The target is a Rid family hydrolase from Dialister.

Target sequence: MSEIQFKNGNGRFSEAVIHSGIIYTSGIVGDTPGADASLQTKEILAHFDRILAENHSDRKHILDLTVIIPDIRKNVNVVGDIINAWVNQDALPARFTYQGLLVSPLWNVEISMRAAQKS

Starting minibinder sequence: ENLKDYDPLLIFFKDSDEEYGKKSVKEIVENFKKVYGDDVKTERKNGKLYVYLPKDIAKSFENRGRMYVFKDGKRYVYDKKGRLLNVIDL

Structure prediction before any mutation:
């Protein structure tokens, strides 16, 4: 039985929560408001690399990715291509991609991740 | 145009020949106009494109006085004091 760890909270929620060797991230948007989905996806994946490294994990241990795209017909291919290039080809995560409105039209993609910590 | 009460939010150093610079700048400006309407100002000067917001909006909780610079295939984020926060390859 492991303790629950709450990482990088902002007073309203945690960036990630760790329990029983599983990292659960919040939904993460990009850094540059108004940027296209391509840049924002790269920005999110850089945050995921940092979160994985900080918490004893890596791209080989990603369990799933949930991807929300406000304009899925416009952006699903570019977002998907960037994720596909980023993931470890020997450890492809589960993925769920769907259309949904985000908190502001300045965000074109939001992604959450679950990952196993390395043993 | 008088930009005394405006802060730059986005600065693009890319010339028009790079696919990302031309296409991404247009989309970014369109997205900003959806939220801020006529408060968004743009200026092309010395081969750079600037995107401005009024100072109070640029310094708001949402925008935090940050500035985003696109140069040489990278994007830089600076805080309101001019300190570099991060860099990403485009």
């Amino acid at each position: 039985m492991s303790e629950i760890q709450f990482k990088n909270g902002n007073g309203r929620f945690s960036e990630a929560v760790i329990h029983s060797g599983i990292i659960y991230t919040s939904g993460i948007v990009g850094d540059t408001p108004g940027a296209d989905a391509s840049l924002q996806t790269k920005e999110i994946l850089a945050h995921f690399d940092r979160i994985l490294a900080e918490n004893h994990s890596d791209r080989k241990h990603i369990l799933d990715l949930t991807v929300i795209i406000p304009d899925i017909r416009k952006n699903v291919n570019v977002v998907g291509d960037i994720i596909n290039a980023w993931v470890n080809q020997d450890a492809l995560p589960a993925r769920f991609t769907y259309q949904g409105l985000l908190v502001s039209p300045l965000w074109n993609v939001e992604i959450s991740m679950r990952a196993a910590q390395k043993s | 145009e008088n930009l005394k009460d405006y802060d730059p939010l986005l600065i693009f150093f890319k010339d028009s020949d790079e696919e990302y610079g031309k296409k991404s700048v247009k989309e970014i400006v369109e997205n900003f106009k959806k939220v801020y309407g006529d408060d968004v100002k743009t200026e092309r000067k010395n081969g750079k494109l600037y995107v401005y917001l009024p100072k109070d909006i640029a310094k708001s909780f949402e925008n935090r006085g940050r500035m985003y610079v696109f140069k040489d295939g990278k994007r830089y984020v600076y805080d309101k004091k001019g300190r570099l926060l991060n860099v990403i390859d485009l």

Every structure and binding outcome here is a computed prediction, and none has been measured in an experiment.

The first mutant, Y36F, alters the binder's Tyr36, which only grazes the target's Leu106. Is binding diminished? Yes, predicted binding is greatly diminished, so the starting sequence remains our working design. The mutant cannot be placed reliably on the target. Only a hydroxyl has gone, which suggests that this group matters, though so faint a contact does not explain why.

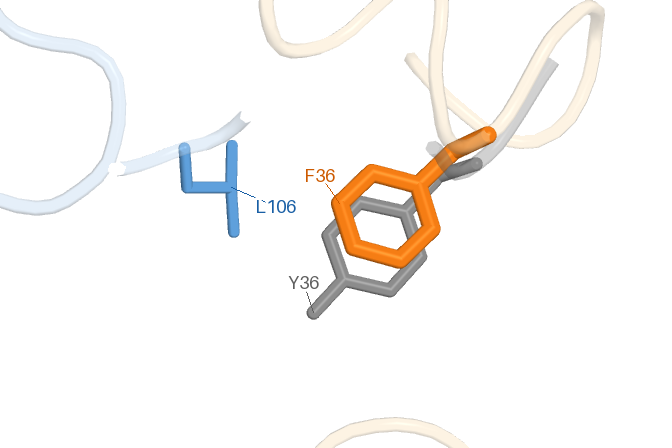
Y36F laid onto the earlier pose near target Leu106, with the old side chain gray, the new one orange and target residues blue. These views use one predicted model apiece and draw its polar contacts as dashes; the description keeps to bonds found in a majority of the models.

The binder's Leu90 rests against target Leu39, and its backbone hydrogen-bonds to target Lys42. Briefly, L90T and binding? The swap is predicted to impair it severely. No dependable pose emerges, perhaps because the smaller, more polar threonine cannot cover Leu39 as leucine does.

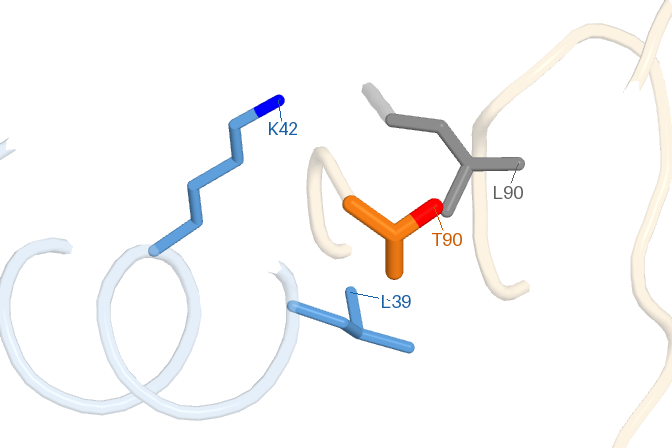
L90T overlaid on the earlier pose, beside target Leu39 and Lys42.

The binder's Leu10 brushes target Thr32, while its Asn31 hydrogen-bonds to the backbone of target Gly34. What do L10K and N31D together do to recognition? Predicted recognition suffers badly, and the binder's position becomes uncertain. Both swaps put a charge where there was none, but this mutant cannot tell us how to divide the blame.

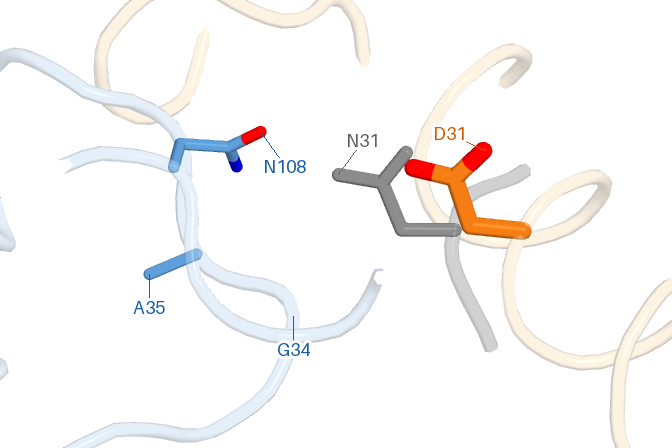
N31D superimposed on the earlier pose, with target Gly34, Ala35 and Asn108.

Val35, in the binder's first helix, nestles against Pro105 and Leu106 of a target loop. With V35F, does the binder become less sticky? Yes, it is predicted to be far less sticky, with no clear docking arrangement. Phenylalanine is hydrophobic too, but its ring is probably too bulky for this spot.

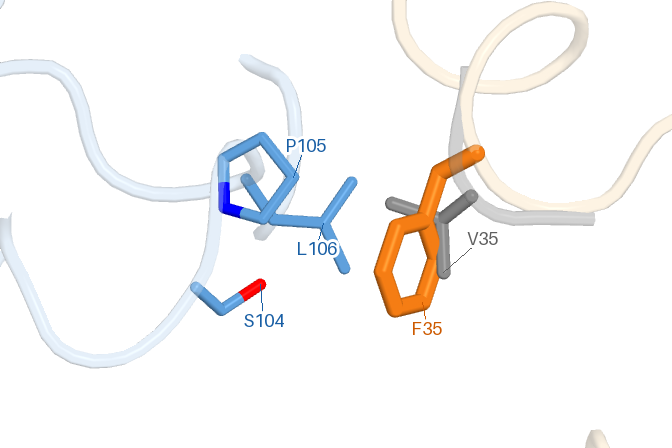
V35F on the earlier pose, next to target Ser104, Pro105 and Leu106.

Return to the binder's Tyr36 and its glancing contact with target Leu106. Would a colleague be right to say that Y36I binds more poorly than the working design? Yes, computed binding is weaker, and the pose is unreliable. Neither phenylalanine nor isoleucine stands in for tyrosine, so hydrophobic character alone seems insufficient here.

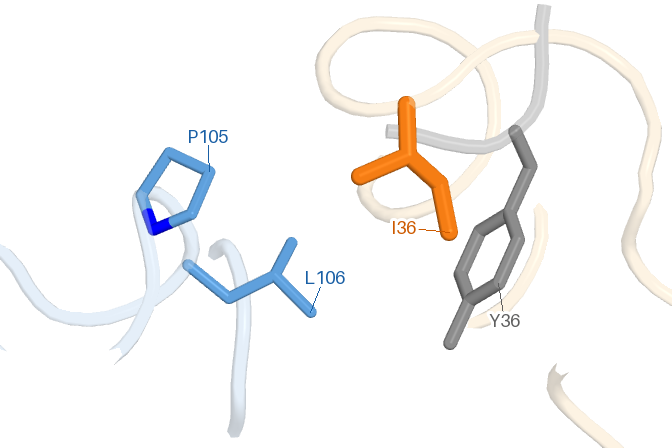
Y36I beside target Pro105 and Leu106.

The binder's Glu27 lies against the like-charged target Asp36 and forms a salt bridge with target Lys74. Its neighbour Ile28 sits on target Gly34 and Ala35. Is binding diminished when E27K and I28K are combined? Yes, it is diminished in the prediction, and no trustworthy pose results. Any relief near Asp36 may be outweighed by giving up the salt bridge and a nonpolar contact, although the two swaps are not tested separately.

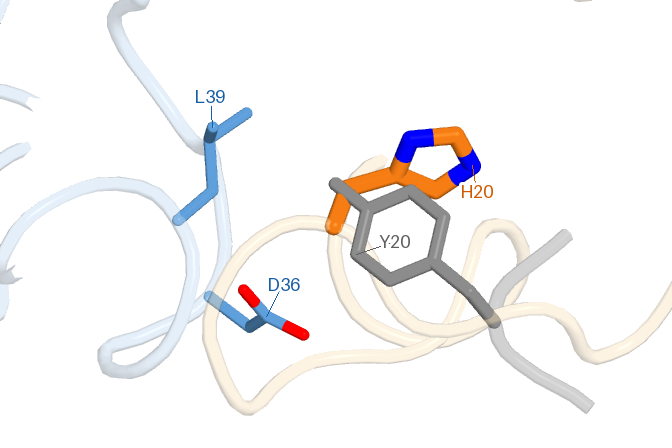
E27K and I28K laid onto the earlier pose, with target residues including Gly34, Ala35, Asp36 and Lys74.

Tyr20, also in the binder's first helix, just reaches target Asp36 and Leu39. In short, what does Y20H do to binding? It sharply impairs predicted binding, leaving the placement in doubt. Such marginal contacts do not account for the loss; tyrosine might instead support the binder's own fold.

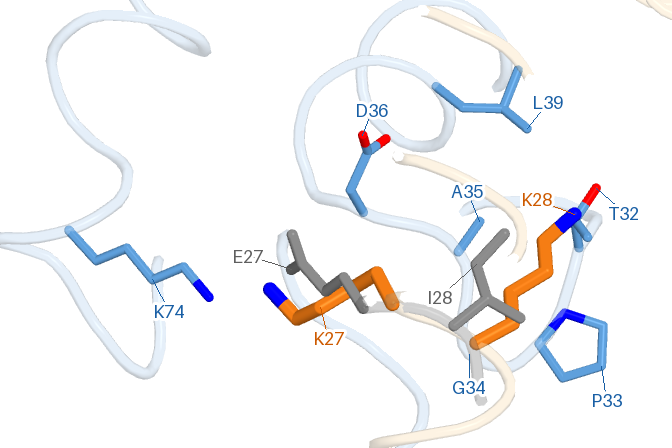
Y20H overlaid on the earlier pose near target Asp36 and Leu39.

Consider again the hydrogen bond from binder Asn31 to the backbone of target Gly34. Can you work out how N31S affects recognition? Modelled recognition suffers, and the complex has no well-defined arrangement. Serine can donate a hydrogen bond, but it may be too short to make this one.

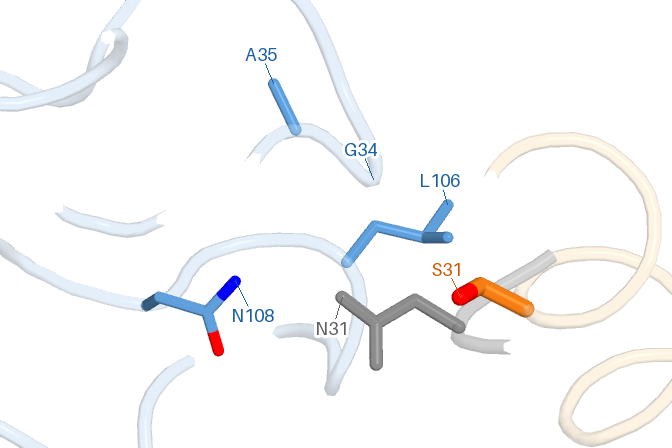
N31S with target Gly34, Ala35, Leu106 and Asn108.

Arg75, on the binder's fifth strand, forms salt bridges with target Asp31 and Glu43, leans on that glutamate, and hydrogen-bonds to target Thr32. Does R75D make the binder less sticky? No, it is predicted to become much stickier, and this mutant becomes the working design.

Asp75 keeps none of those interactions and sits near the like charge of Glu43, but the whole pose shifts. Binder Leu10 now meets target Pro33, binder Ile28 meets target Thr32, and binder Glu62 hydrogen-bonds to target Asn10. Meanwhile the binder's Glu27 loses its salt bridge to target Lys74, and its Tyr68 and Phe70 come away from target Pro33 and Thr32, respectively. A plausible reading is that removing the long arginine allows a better overall fit, even at a local electrostatic cost.

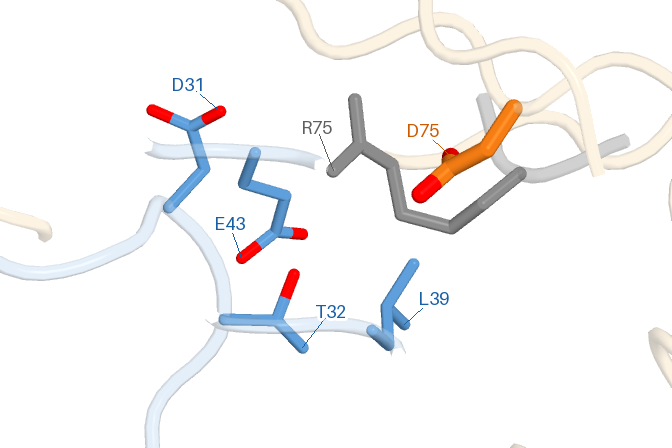
R75D among target Asp31, Thr32, Leu39 and Glu43.

The binder's helical Phe32 presses against target Pro33, Gly34 and Leu106, and Ile88 on its sixth strand lies along target Lys42 and Glu43. Is it true that a mutant with F32W and I88V binds more poorly? No, it is predicted to bind more strongly, and both swaps join R75D in the working design.

Trp32 stays against Pro33 and Leu106 and adds a hydrogen bond to the Pro33 backbone. Val88 keeps isoleucine's partners, while the bond from binder Glu62 to target Asn10 disappears. Tryptophan's ring NH, which phenylalanine lacks, offers an attractive explanation, but neither swap can be credited alone.

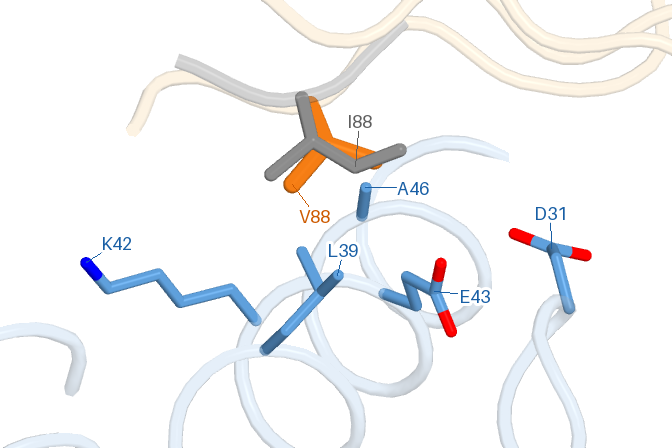
I88V with target Asp31, Leu39, Lys42, Glu43 and Ala46.

The binder's Val35 still rests on target Pro105 and Leu106. Is binding diminished in the V35H mutant? Yes, computed binding falls steeply, and no convincing pose is found. Histidine is larger and more polar than valine, and probably a poor match for this nonpolar patch.

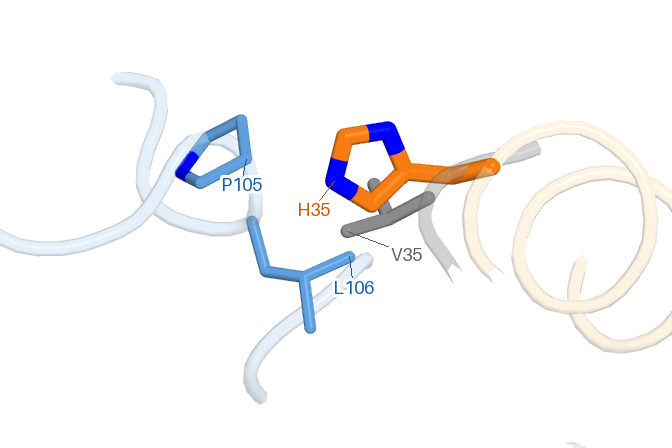
V35H superimposed on the earlier pose beside target Pro105 and Leu106.

On the binder's strands, Arg66 skims target Asp31 and Leu85 skims target His47. R66L plus L85Q, then: what happens to binding? The pair is predicted to impair it heavily, and the binder has no assured position. These light contacts leave the result unexplained, and either swap could be responsible.

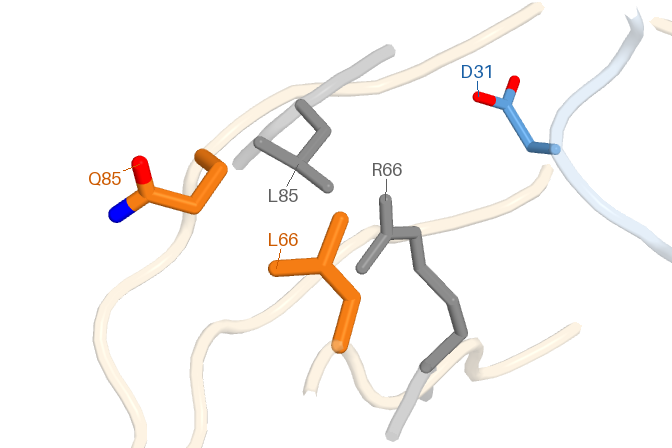
R66L and L85Q on the earlier pose, with target Asp31.

Binder Asn31 now lies against target Gly34 as well as hydrogen-bonding to its backbone. How does N31D on its own affect recognition? Predicted recognition suffers greatly. Asp31 of the binder makes only faint contact with target Gly34 and Leu106, and the hydrogen bond is gone.

Elsewhere, binder Tyr20 settles on target Leu39, and binder Lys22 meets target Asp36 and bonds to it through its backbone. The binder's Glu27 and Ile28 move away from target Asp36 and Thr32, respectively. The likely trouble is that aspartate lacks the amide NH with which asparagine can bond to a backbone carbonyl.

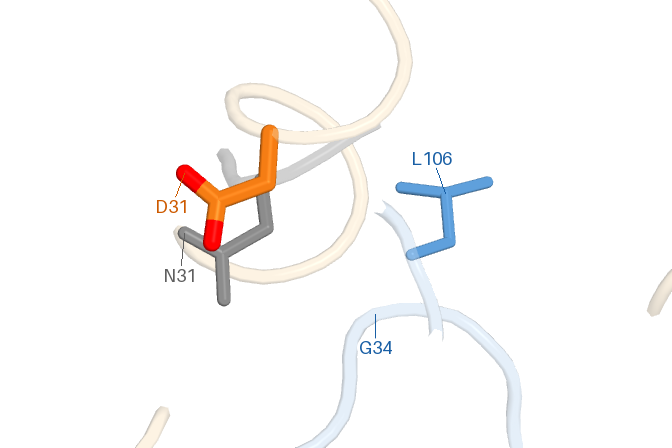
N31D near target Gly34 and Leu106.

Glu62, in a binder loop, is scarcely in contact with target Asn10. With E62M, is the binder less sticky? Yes, much less so in the prediction. Met62 finds no stable partner, although binder Arg66 gains a salt bridge to target Asp31. The old contact explains little, but a negative charge may be useful near target Arg12.

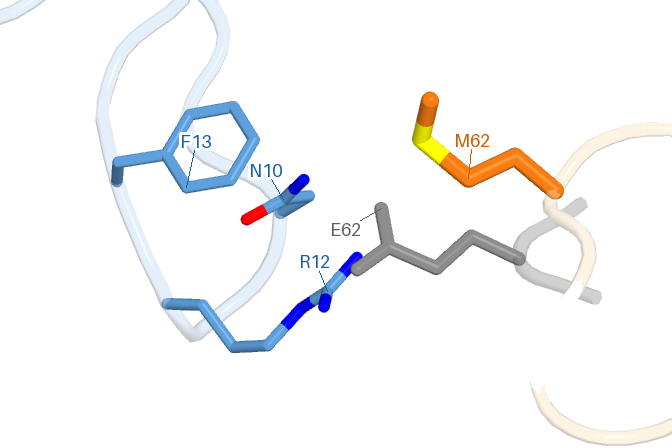
E62M with target Asn10, Arg12 and Phe13.

N31E replaces the binder asparagine that touches and hydrogen-bonds to target Gly34. Suppose a colleague expects poorer binding: do you agree? Your colleague has the prediction on their side, since computed binding is far weaker and the pose is unresolved. Glutamate has more reach than aspartate but is no better a donor, which again points to the amide.

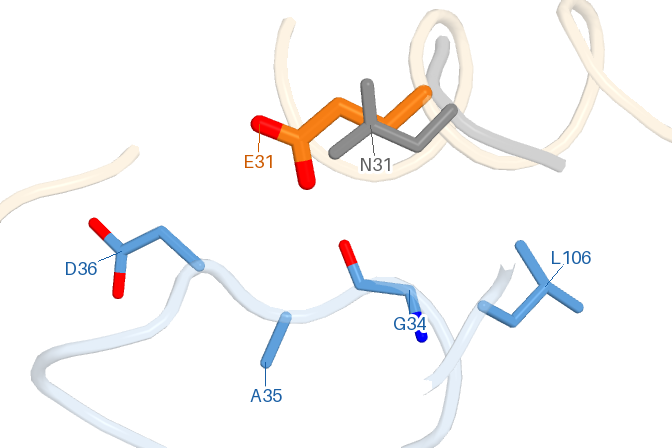
N31E laid onto the earlier pose, with target Gly34, Ala35, Asp36 and Leu106.

Asn86, on the binder's sixth strand, fits against target Asp31 and His47 and hydrogen-bonds to both, as well as to the backbone of target Glu43. Does N86Y diminish binding? Yes, predicted binding drops drastically, with no credible placement. A large phenol ring probably cannot fit where the compact amide sits or reproduce its bonds.

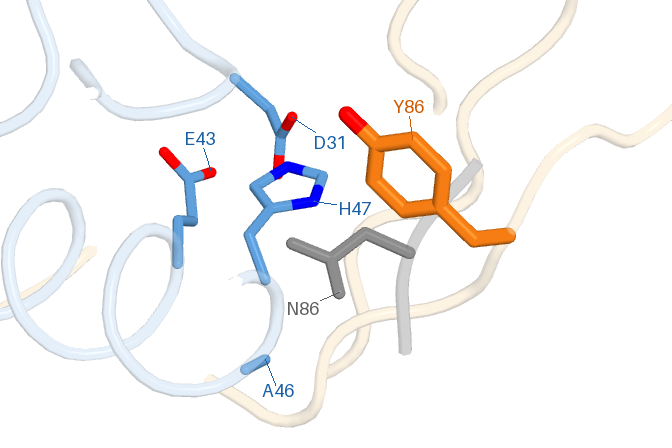
N86Y overlaid on the earlier pose among target Asp31, Glu43, Ala46 and His47.

The binder's Asp75 sits close to target Glu43, which shares its charge. Briefly, D75L and binding? The swap improves predicted binding and enters the working design. Leu75 lies against target Leu39, so the gain plausibly comes from exchanging repulsion for a hydrophobic contact without restoring arginine's length.

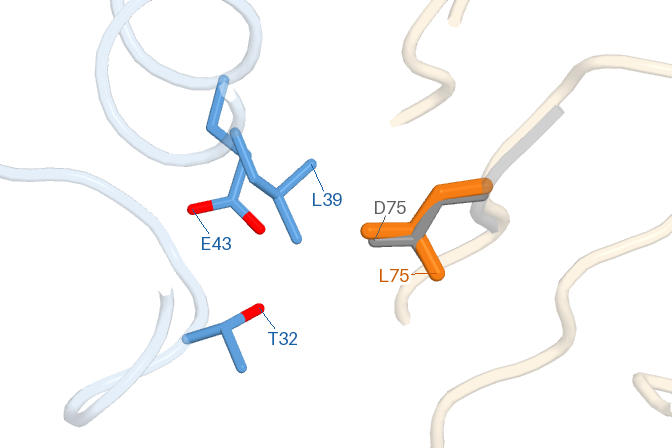
D75L beside target Thr32, Leu39 and Glu43.

With Leu75 in place, binder Val35 continues to touch target Pro105 and Leu106. What would you expect V35H to do to recognition in this setting? Modelled recognition suffers. His35 does sit against both residues this time, which suggests that reaching the same partners is not enough and that compact, nonpolar valine suits them better.

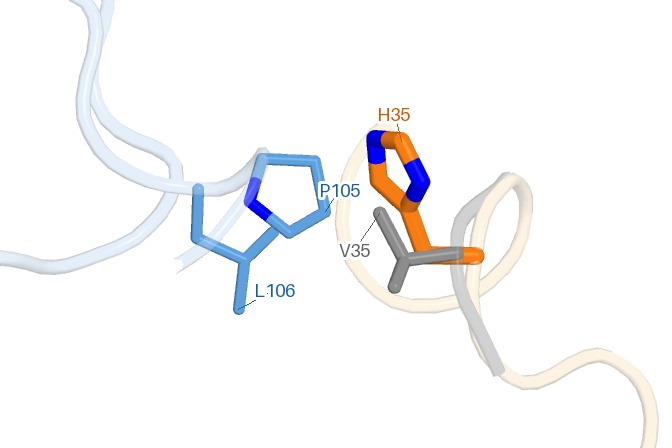
V35H next to target Pro105 and Leu106.

The best design overall therefore carries F32W, R75L and I88V, with position 75 having passed through aspartate. It is predicted to bind far better than the starting design, and its interface is modelled with confidence.

Final sequence: ENLKDYDPLLIFFKDSDEEYGKKSVKEIVENWKKVYGDDVKTERKNGKLYVYLPKDIAKSFENRGRMYVFKDGKLYVYDKKGRLLNVVDL

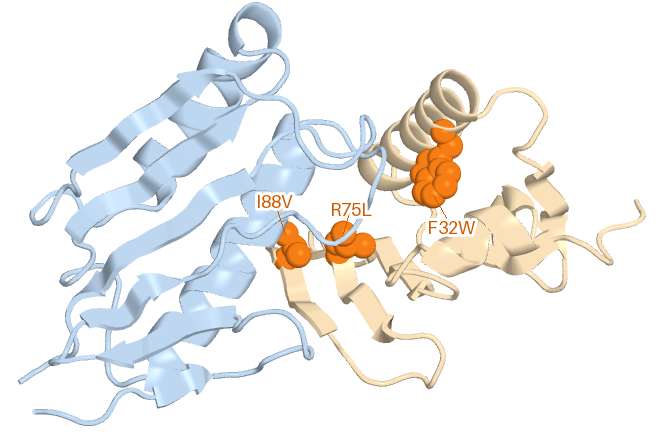
The final complex, with the target pale blue, the binder pale orange and the side chains that differ from the start as orange spheres.

So what does this target want from a binder? Along the binder's first helix, the predictions favor nonpolar cover for the target's loops, combined with hydrogen bonds to their backbone. Ile28 covers target Thr32, Gly34 and Ala35, the Asn31 amide bonds to target Gly34, and a small hydrophobic Val35 fits target Pro105 and Leu106. Trp32, tested only alongside Val88, offers target Pro33 both a ring and a donor.

On the binder's strands, the predictions favor hydrophobic Leu75 beside Phe70 on target Leu39, and a compact Asn86 amide among target Asp31, Glu43 and His47. Binder Arg66 and Tyr68 bond to the target's Asp31 backbone, Val88 and Leu90 engage target Lys42, and the acidic loop residue Glu62 pairs with target Arg12.

They disfavor acids or serine at binder position 31, rings at 35, tyrosine at 86, methionine at 62 and threonine at 90, and they prefer leucine to either charged residue tried at 75. They also favor keeping the binder's Tyr20 and Tyr36, however lightly these touch the target.